# Side-chain swaps in a nanobody against holo-[acyl-carrier-protein] synthase

The surface covered by the nanobody on *Microbacterium* holo-[acyl-carrier-protein] synthase comprised a short stretch of strand, adjoining loops and a few helical residues. It offered exposed backbone, hydrophobic side chains and scattered acidic groups. All structures and changes in binding described here were predicted, and none was measured.

Target sequence: MIIGIGVDMVDIERFEGQIARSPRLMERLFTAHERALPLRSLAARYAAKESLIKALGGSDGVRWQEIEVPRLGERNAPQFVITGDTAATLEARGIAHSHLSLSHDGGLALAYTILESA

Starting nanobody: QVQLQESGGGLVQAGGSLRLSCAASGNILRFFLMGWYRQAPGKEREFVAGIVDTLTYYADSVKGRFTISRDNAKNTVYLQMNSLKPEDTAVYYCAARYANVIRNYWGQGTQVTVSS

Here is the predicted structure of the unmutated complex.
């Protein structure tokens, strides 16, 4: 059963400007693995994490550093790696499955997240 | 059915090392994430380390001291624990999950005790 759906869309140029103006933002939003990616890929990861929070209905019990969308291969579907207290929060909420889709075109990055119960 | 069996726990002095092993009865390559959690007496189970493909993940409290690795041919995941501290004392659990799944399969646990 679907528990929640979240979508988020990020203007890539605006996102790049935010990162440039706030050096600590990169470290707050992204894991070390993610920070090695190009900025447009990071914009998609930001959208992914925002879409997850929207699907949850808020950020209570969610730590950004415990959410990662790694690059695992050119054709692999994107997936969340969720660890620590954040994983425990999702499990306590009865969430059994998470699904993520990313797209970017026309200077925008978009992410959809679906959360399901068992 | 997939079963996870930990081994390698024990008693060690502070500053010492231990290597934990987790053998899987099923095909380890079907899991998206494998890793280690620990639970100290009176505390919640907490994440320690994980591996997805070639990427490794560590809790801040163990980063630089612990190393996770995987041997796909042996269907086994390892946790090398160096510079152990009394606060590392816990039952260590092997964990695995499939792609898009939040819940883990869990091992039985292995006790690690670090004396000062």
């Amino acid at each position: 059963m679907i528990i929640g759906i979240g979508v988020d869309m990020v203007d890539i140029e605006r996102f790049e400007g935010q990162i440039a103006r706030s050096p600590r933002l990169m470290e707050r939003l992204f894991t070390a693995h993610e920070r090695a990616l190009p900025l447009r890929s990071l914009a998609a990861r930001y959208a992914a994490k925002e879409s997850l929070i929207k699907a949850l209905g808020g950020s209570d019990g969610v730590r950004w550093q415990e959410i990662e969308v790694p690059r695992l291969g050119e054709r692999n579907a994107p997936q969340f790696v969720i660890t620590g207290d954040t994983a425990a929060t999702l499990e306590a909420r009865g969430i059994a499955h998470s699904h993520l889709s990313l797209s970017h075109d026309g200077g925008l990055a978009l992410a959809y997240t679906i959360l399901e119960s068992a | 059915q997939v079963q996870l069996q930990e081994s390698g726990g024990g008693l060690v002095q502070a500053g010492g090392s231990l290597r934990l092993s987790c053998a899987a009865s099923g095909n380890i390559l079907r899991f998206f994430l494998m890793g280690w959690y620990r639970q100290a007496p009176g505390k919640e189970r907490e994440f320690v380390a994980g591996i997805v493909d070639t990427l490794t993940y560590y809790a801040d409290s163990v980063k630089g001291r612990f190393t996770i690795s995987r041997d796909n041919a042996k269907n086994t995941v390892y946790l090398q624990m160096n510079s152990l501290k009394p606060e590392d004392t816990a039952v260590y659990y092997c964990a695995a999950r499939y792609a898009n799944v939040i819940r883990n399969y869990w091992g039985q646990g292995t006790q690690v005790t670090v004396s000062s």

Numbering runs sequentially along each chain, without an antibody scheme. Initially, the binder's CDR1 and CDR2 loops met the target around H33, E68, L72 and V81, while CDR3 paired with the target's backbone at A96 and S98. Each variant was made from, and compared with, the best design so far, termed the parent sequence.

## 1. L33I and Y57V

By the model's reckoning, the L33I/Y57V variant was a far weaker binder than the parent sequence. In CDR2, Y57 had rested against target H33, E68 and V81 and hydrogen-bonded to E68, whereas L33 in CDR1 only grazed target V81. The variant could not be placed reliably. Valine lacks tyrosine's reach and hydroxyl, a plausible cause, although the swaps were not separated.

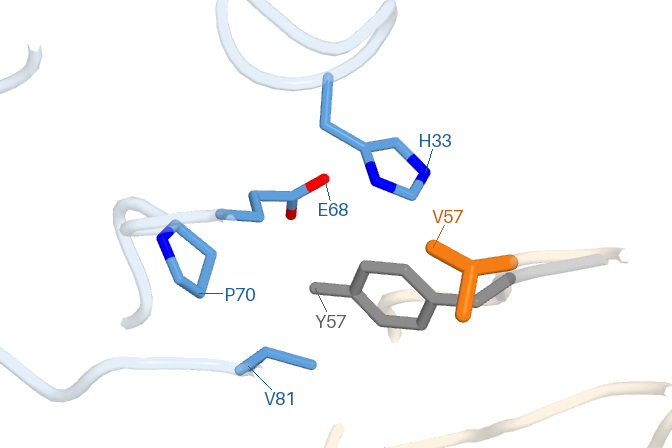
Y57V laid onto the parent's pose near target H33, E68 and V81, with the old side chain gray, the new one orange and target residues blue. These views use one predicted model apiece and draw its polar contacts as dashes; the text goes by what most predictions agree on, which may be fewer bonds.

## 2. T56Y and I102S

T56Y with I102S was likely a large setback for predicted binding. Binder T56 had bonded through its backbone to target H33, and I102 in CDR3 had nestled among target L90, I95, A96 and H97. No dependable complex emerged. A small, polar serine probably covered that largely hydrophobic patch poorly, though the bulky tyrosine may also have interfered.

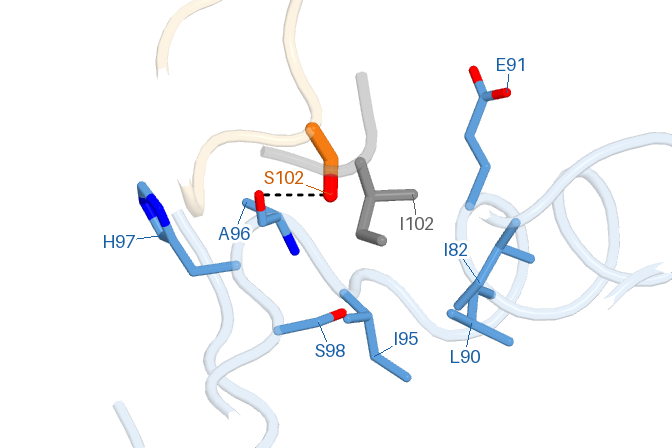
I102S among target L90, I95, A96 and H97.

## 3. L55V and R97L

Predicted affinity for L55V with R97L was classed as compromised. Binder L55 had touched target H33 and P70, while binder R97 hydrogen-bonded to the backbone of target I82. The new arrangement was uncertain, but valine's shorter reach or leucine's inability to form a side-chain hydrogen bond could each have contributed.

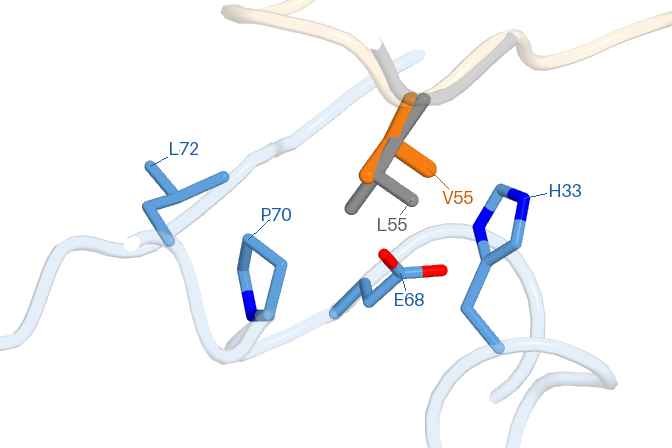
L55V laid onto the parent's pose beside target H33, P70 and L72.

## 4. F32K, T56Q and R103K

The F32K/T56Q/R103K form was modelled as gripping the target far less tightly. Binder F32 had lain against target L72, Q79 and V81, binder T56 had bonded to target H33, and binder R103 had formed a salt bridge with target E91. Replacing a ring with a charge beside hydrophobic residues seemed the harshest change, but without a trustworthy structure the cause remained open.

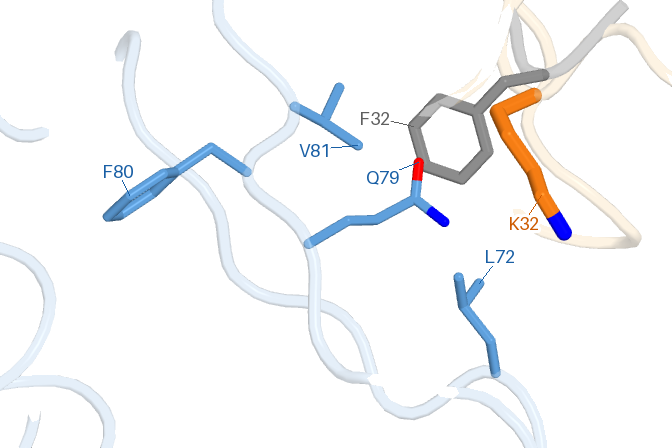
F32K beside target L72, Q79 and V81.

## 5. T54D, L55Y and I102M

With T54D, L55Y and I102M, the model suggested, the binder might well bind more avidly. Binder Y55 retained leucine's contacts with target H33 and P70 and also reached R71, hydrogen-bonding to its backbone. Binder M102 lost target L90 but stayed against I95, A96 and H97, keeping the backbone bond to A96. Binder position 54 made no lasting contact before or after.

Elsewhere, binder V101 gained target H97, while binder V52 left target L72 and binder R97 lost its bond to target I82. Tyrosine's longer reach may have helped, but no swap could be credited alone. All three were carried forward.

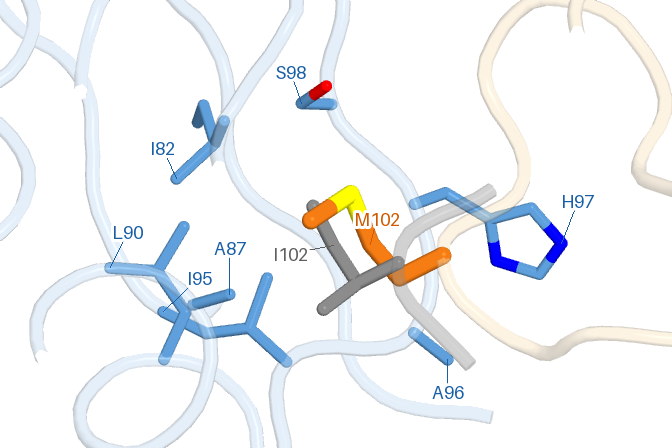
I102M among target L90, I95, A96 and H97.

## 6. L33F and Y57F

The model rated the L33F/Y57F variant a much weaker binder than the parent sequence and found no convincing placement for it. Phenylalanine preserved the ring of binder Y57 but removed the hydroxyl suited to bonding with target E68. That bond may have mattered, although enlarging binder L33, which had skimmed target V81, could also have disturbed the fit.

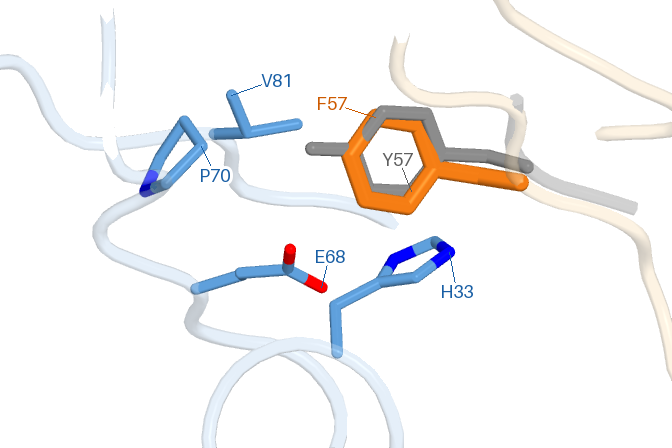
Y57F near target H33, E68 and V81.

## 7. L33Y, Y57P and V101N

Together, L33Y, Y57P and V101N were likely a severe setback in computed binding. The binder's L33 had brushed target V81, its Y57 had engaged target H33, E68 and V81, and its V101 had touched target H97. Their replacements could not be located with confidence. Proline removes both ring and hydroxyl and constrains the backbone, making it a reasonable suspect among the three.

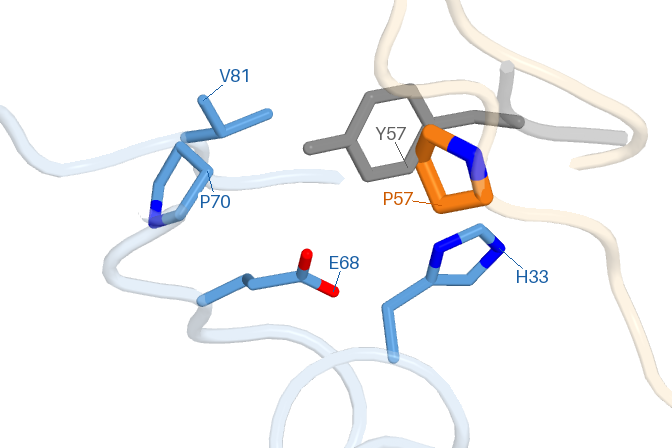
Y57P near target H33, E68 and V81.

## 8. L33I and Y55F

For L33I with Y55F, modelled affinity was reduced. Binder I33 grazed target V81 as leucine had, and binder V52 gained contact with that residue. Binder F55 still lay against target H33, P70 and R71 but could not hydrogen-bond to the R71 backbone. Losing that bond may have been costly in this parent, though L33I could equally have been responsible.

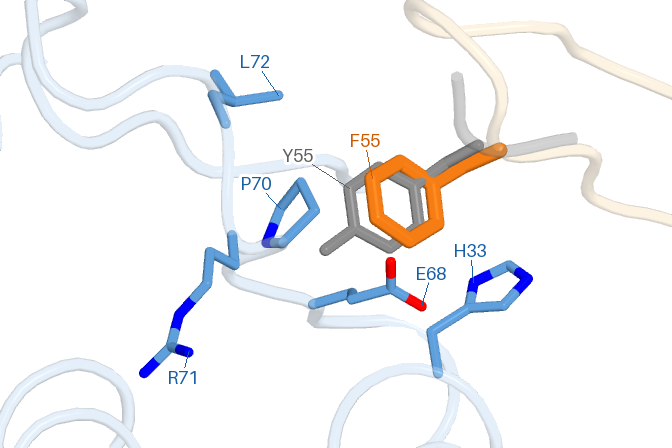
Y55F beside target H33, P70 and R71.

## 9. N100A and R103M

The N100A/R103M form was predicted to hold the target much less tightly. In CDR3, N100 had hydrogen-bonded to target Q79, paired backbones with S98 and touched H99, while binder R103 by now only brushed target A96. No reliable structure resulted. Asparagine's polar side chain may have steadied the loop against the strand in a way alanine could not, but its effect was not isolated.

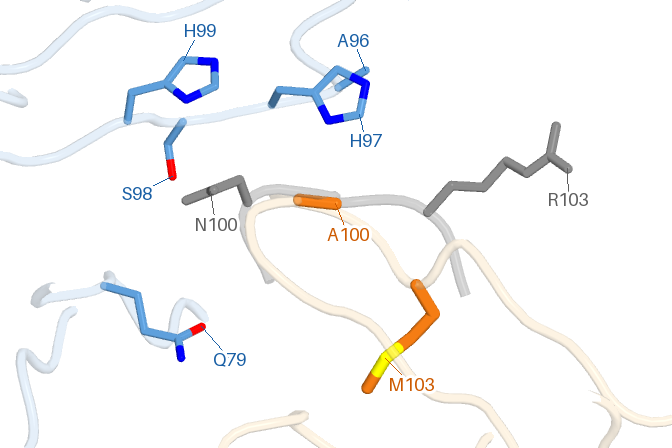
N100A and R103M near target Q79, A96, S98 and H99.

## 10. L29S

With L29S, the binder was expected to bind far more avidly. Neither leucine nor serine at this CDR1 position made sustained contact with the target. However, binder F31 gained target G73 and E74, and framework residue F47 gained target G84. Binder F32 left target Q79 and V81, and binder Y55 lost its bond to target R71.

Direct contacts did not explain the gain; the smaller, polar residue may have let CDR1 settle differently. L29S joined the parent sequence.

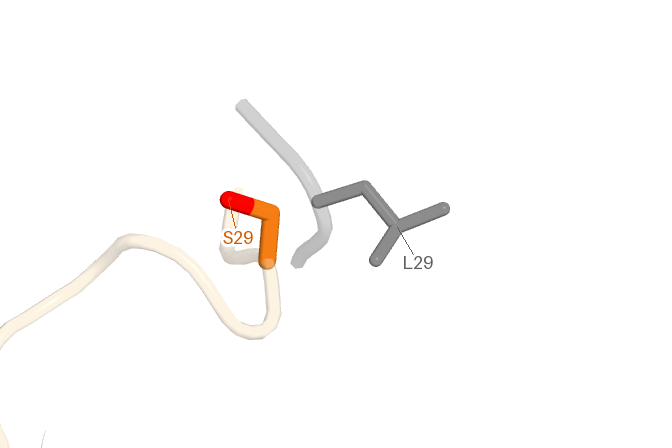
L29S, with no target residue close enough to be drawn.

## 11. V52L and Y55Q

By the model's estimate, the V52L/Y55Q variant was a far weaker binder than the parent sequence. Binder position 52 touched target L72 either way. Binder Y55 had covered target H33, P70 and L72, whereas Q55 met only H33, albeit with a hydrogen bond. Binder F31 traded target G73 and E74 for N76, and binder T56 gained a backbone bond to target H33. The new polar bonds apparently did not repay the lost packing.

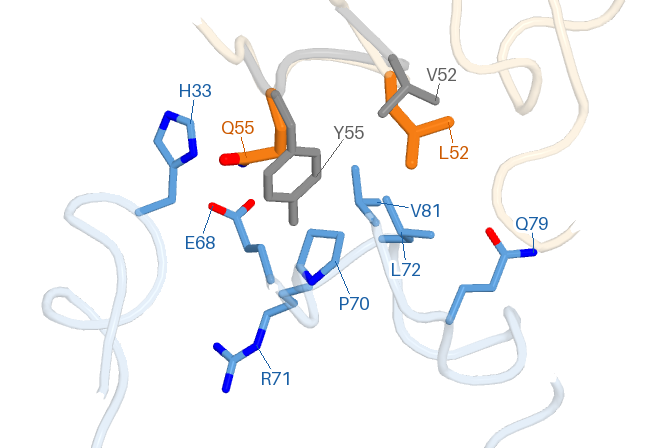
Y55Q and V52L near target H33, P70, L72 and V81.

## 12. Y55F and A99Y

Y55F with A99Y was likely an improvement in predicted binding. Binder F55 kept tyrosine's contacts with target H33, P70 and L72, and, unlike in variant 8, there was no bond to R71 to lose. In CDR3, A99 had scarcely reached the target, whereas Y99 lay against target L72, G73 and Q79.

Binder V52 and D53 gained target V81 and L72, respectively, while binder D60 lost a salt bridge with target R63. The added ring plausibly filled unused space, although it was not tested alone. Both swaps were retained.

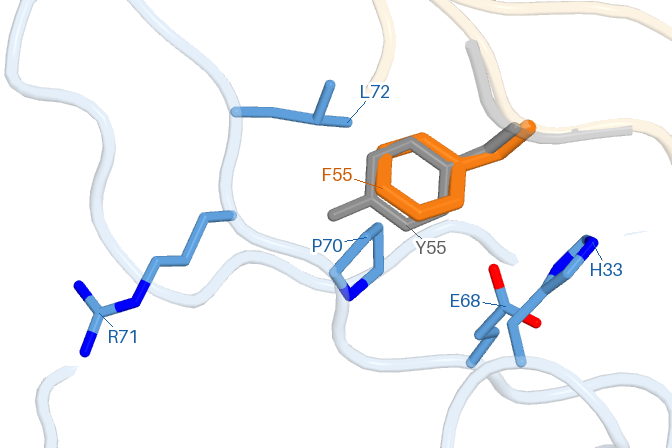
Y55F beside target H33, P70 and L72.

## 13. D53N and N100Y

Computed affinity for D53N with N100Y was severely compromised. Binder D53 had touched target L72, and binder N100 had bonded to the backbone of target S98 through both its backbone and its side chain. The variant's position was unresolved. As with alanine earlier, tyrosine may have failed to replace the compact amide, though D53N also removed a charge.

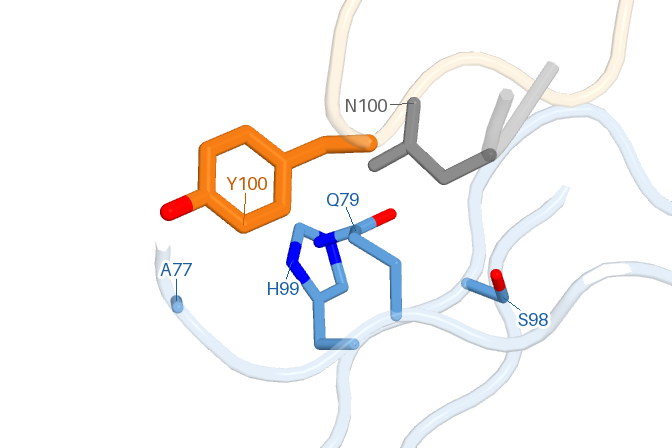
N100Y near target Q79, S98 and H99.

## 14. T56V, Y57M and R103Y

The T56V/Y57M/R103Y form gripped the target far less tightly in the model. Binder M57 still touched target E68 and V81 but lost the E68 hydrogen bond and the contact with T83. Two previously marginal positions gained ground: binder V56 made a backbone bond to target H33, and binder Y103 met target E91 and A96.

Binder L33 gained target V81 and binder F55 gained target E68, but binder D53 and F55 both left target L72. The loss again implicated binder Y57 without isolating it.

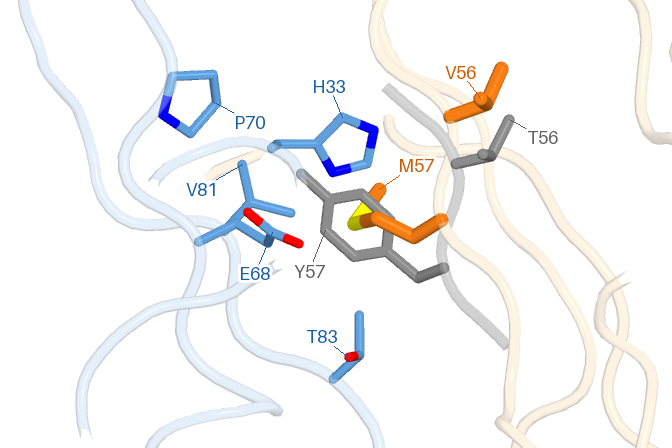
Y57M and T56V near target H33, E68, V81 and T83.

## 15. Y99R

With Y99R, the binder was predicted to bind much less avidly. Binder R99 kept target Q79 and bonded to the backbone of A77, but gave up L72 and G73. The whole binder shifted: its F32 gained target L72, Q79 and V81, while its F31 lost target G73 and E74 and its F47 lost target G84. This single swap suggested that a flat ring suited the target loop better than a flexible, charged chain.

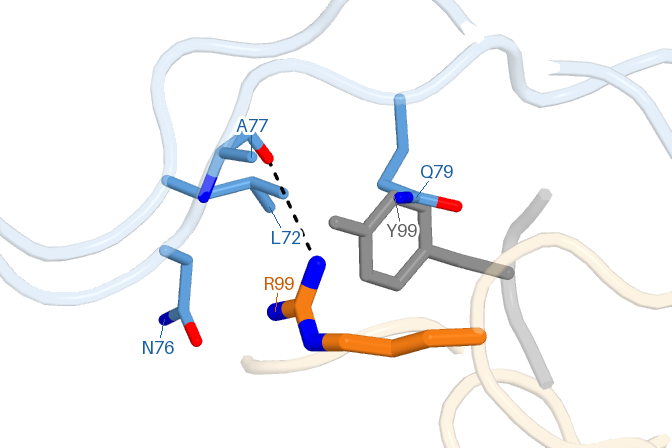
Y99R, with the old binder laid onto the new pose, near target L72, A77 and Q79.

## 16. V101H

By the model's reckoning, the V101H variant was about as good a binder as the parent sequence. Both side chains at this CDR3 position touched target H97, suggesting some tolerance of size and polarity. Binder D60 regained its salt bridge with target R63 without evident benefit, and the swap was not kept.

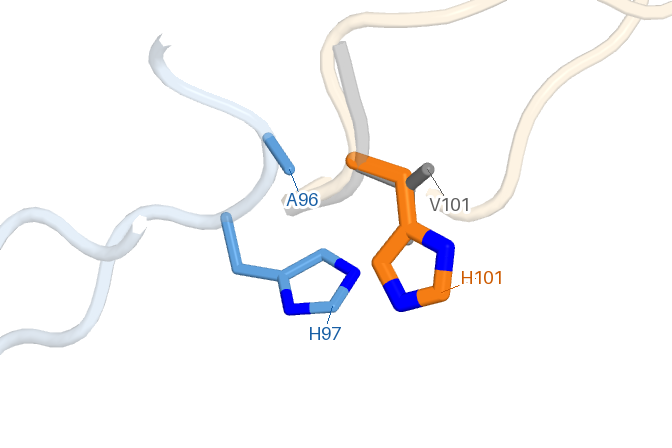
V101H beside target A96 and H97.

## The resulting design and the target's preferences

Variant 12 was the best overall, differing from the start by L29S, T54D, L55F, A99Y and I102M. Its predicted binding was far better than the starting nanobody's, and its interface was modelled with confidence.

Final nanobody: QVQLQESGGGLVQAGGSLRLSCAASGNISRFFLMGWYRQAPGKEREFVAGIVDDFTYYADSVKGRFTISRDNAKNTVYLQMNSLKPEDTAVYYCAARYYNVMRNYWGQGTQVTVSS

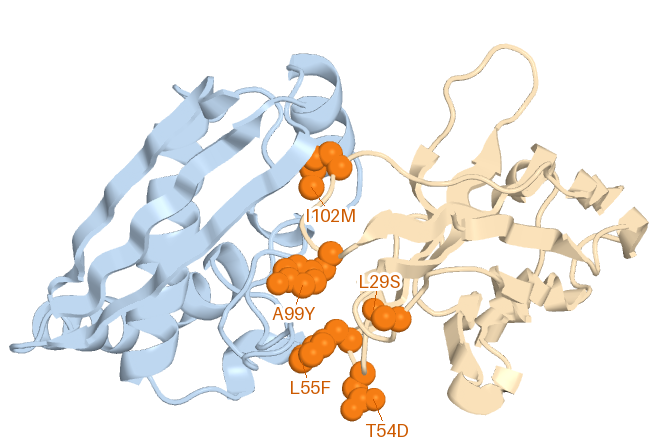
The final complex, with the target pale blue, the binder pale orange and side chains that differ from the start as orange spheres.

The predictions favored aromatic binder residues around the target's loops: F31 against target G73 and E74, F47 against target T83 and G84, a ring at 55 over target H33, P70 and L72, and Y99 against target L72, G73 and Q79. They also favored keeping binder Y57, which combined packing with a hydrogen bond to target E68. Binder R97 again bonded to the backbone of target I82 in the final complex.

Along the target strand, the preferred binder paired backbones through N100 and a sizeable hydrophobic residue at 102, while its position 101 accepted valine or histidine. Away from direct contact, serine was strongly preferred to leucine at binder position 29.

The clearest swap to avoid was Y99R. Less certainly, because the swaps came in combinations, the predictions argued against replacing binder Y57 or N100, placing serine at 102, or using valine or glutamine at 55.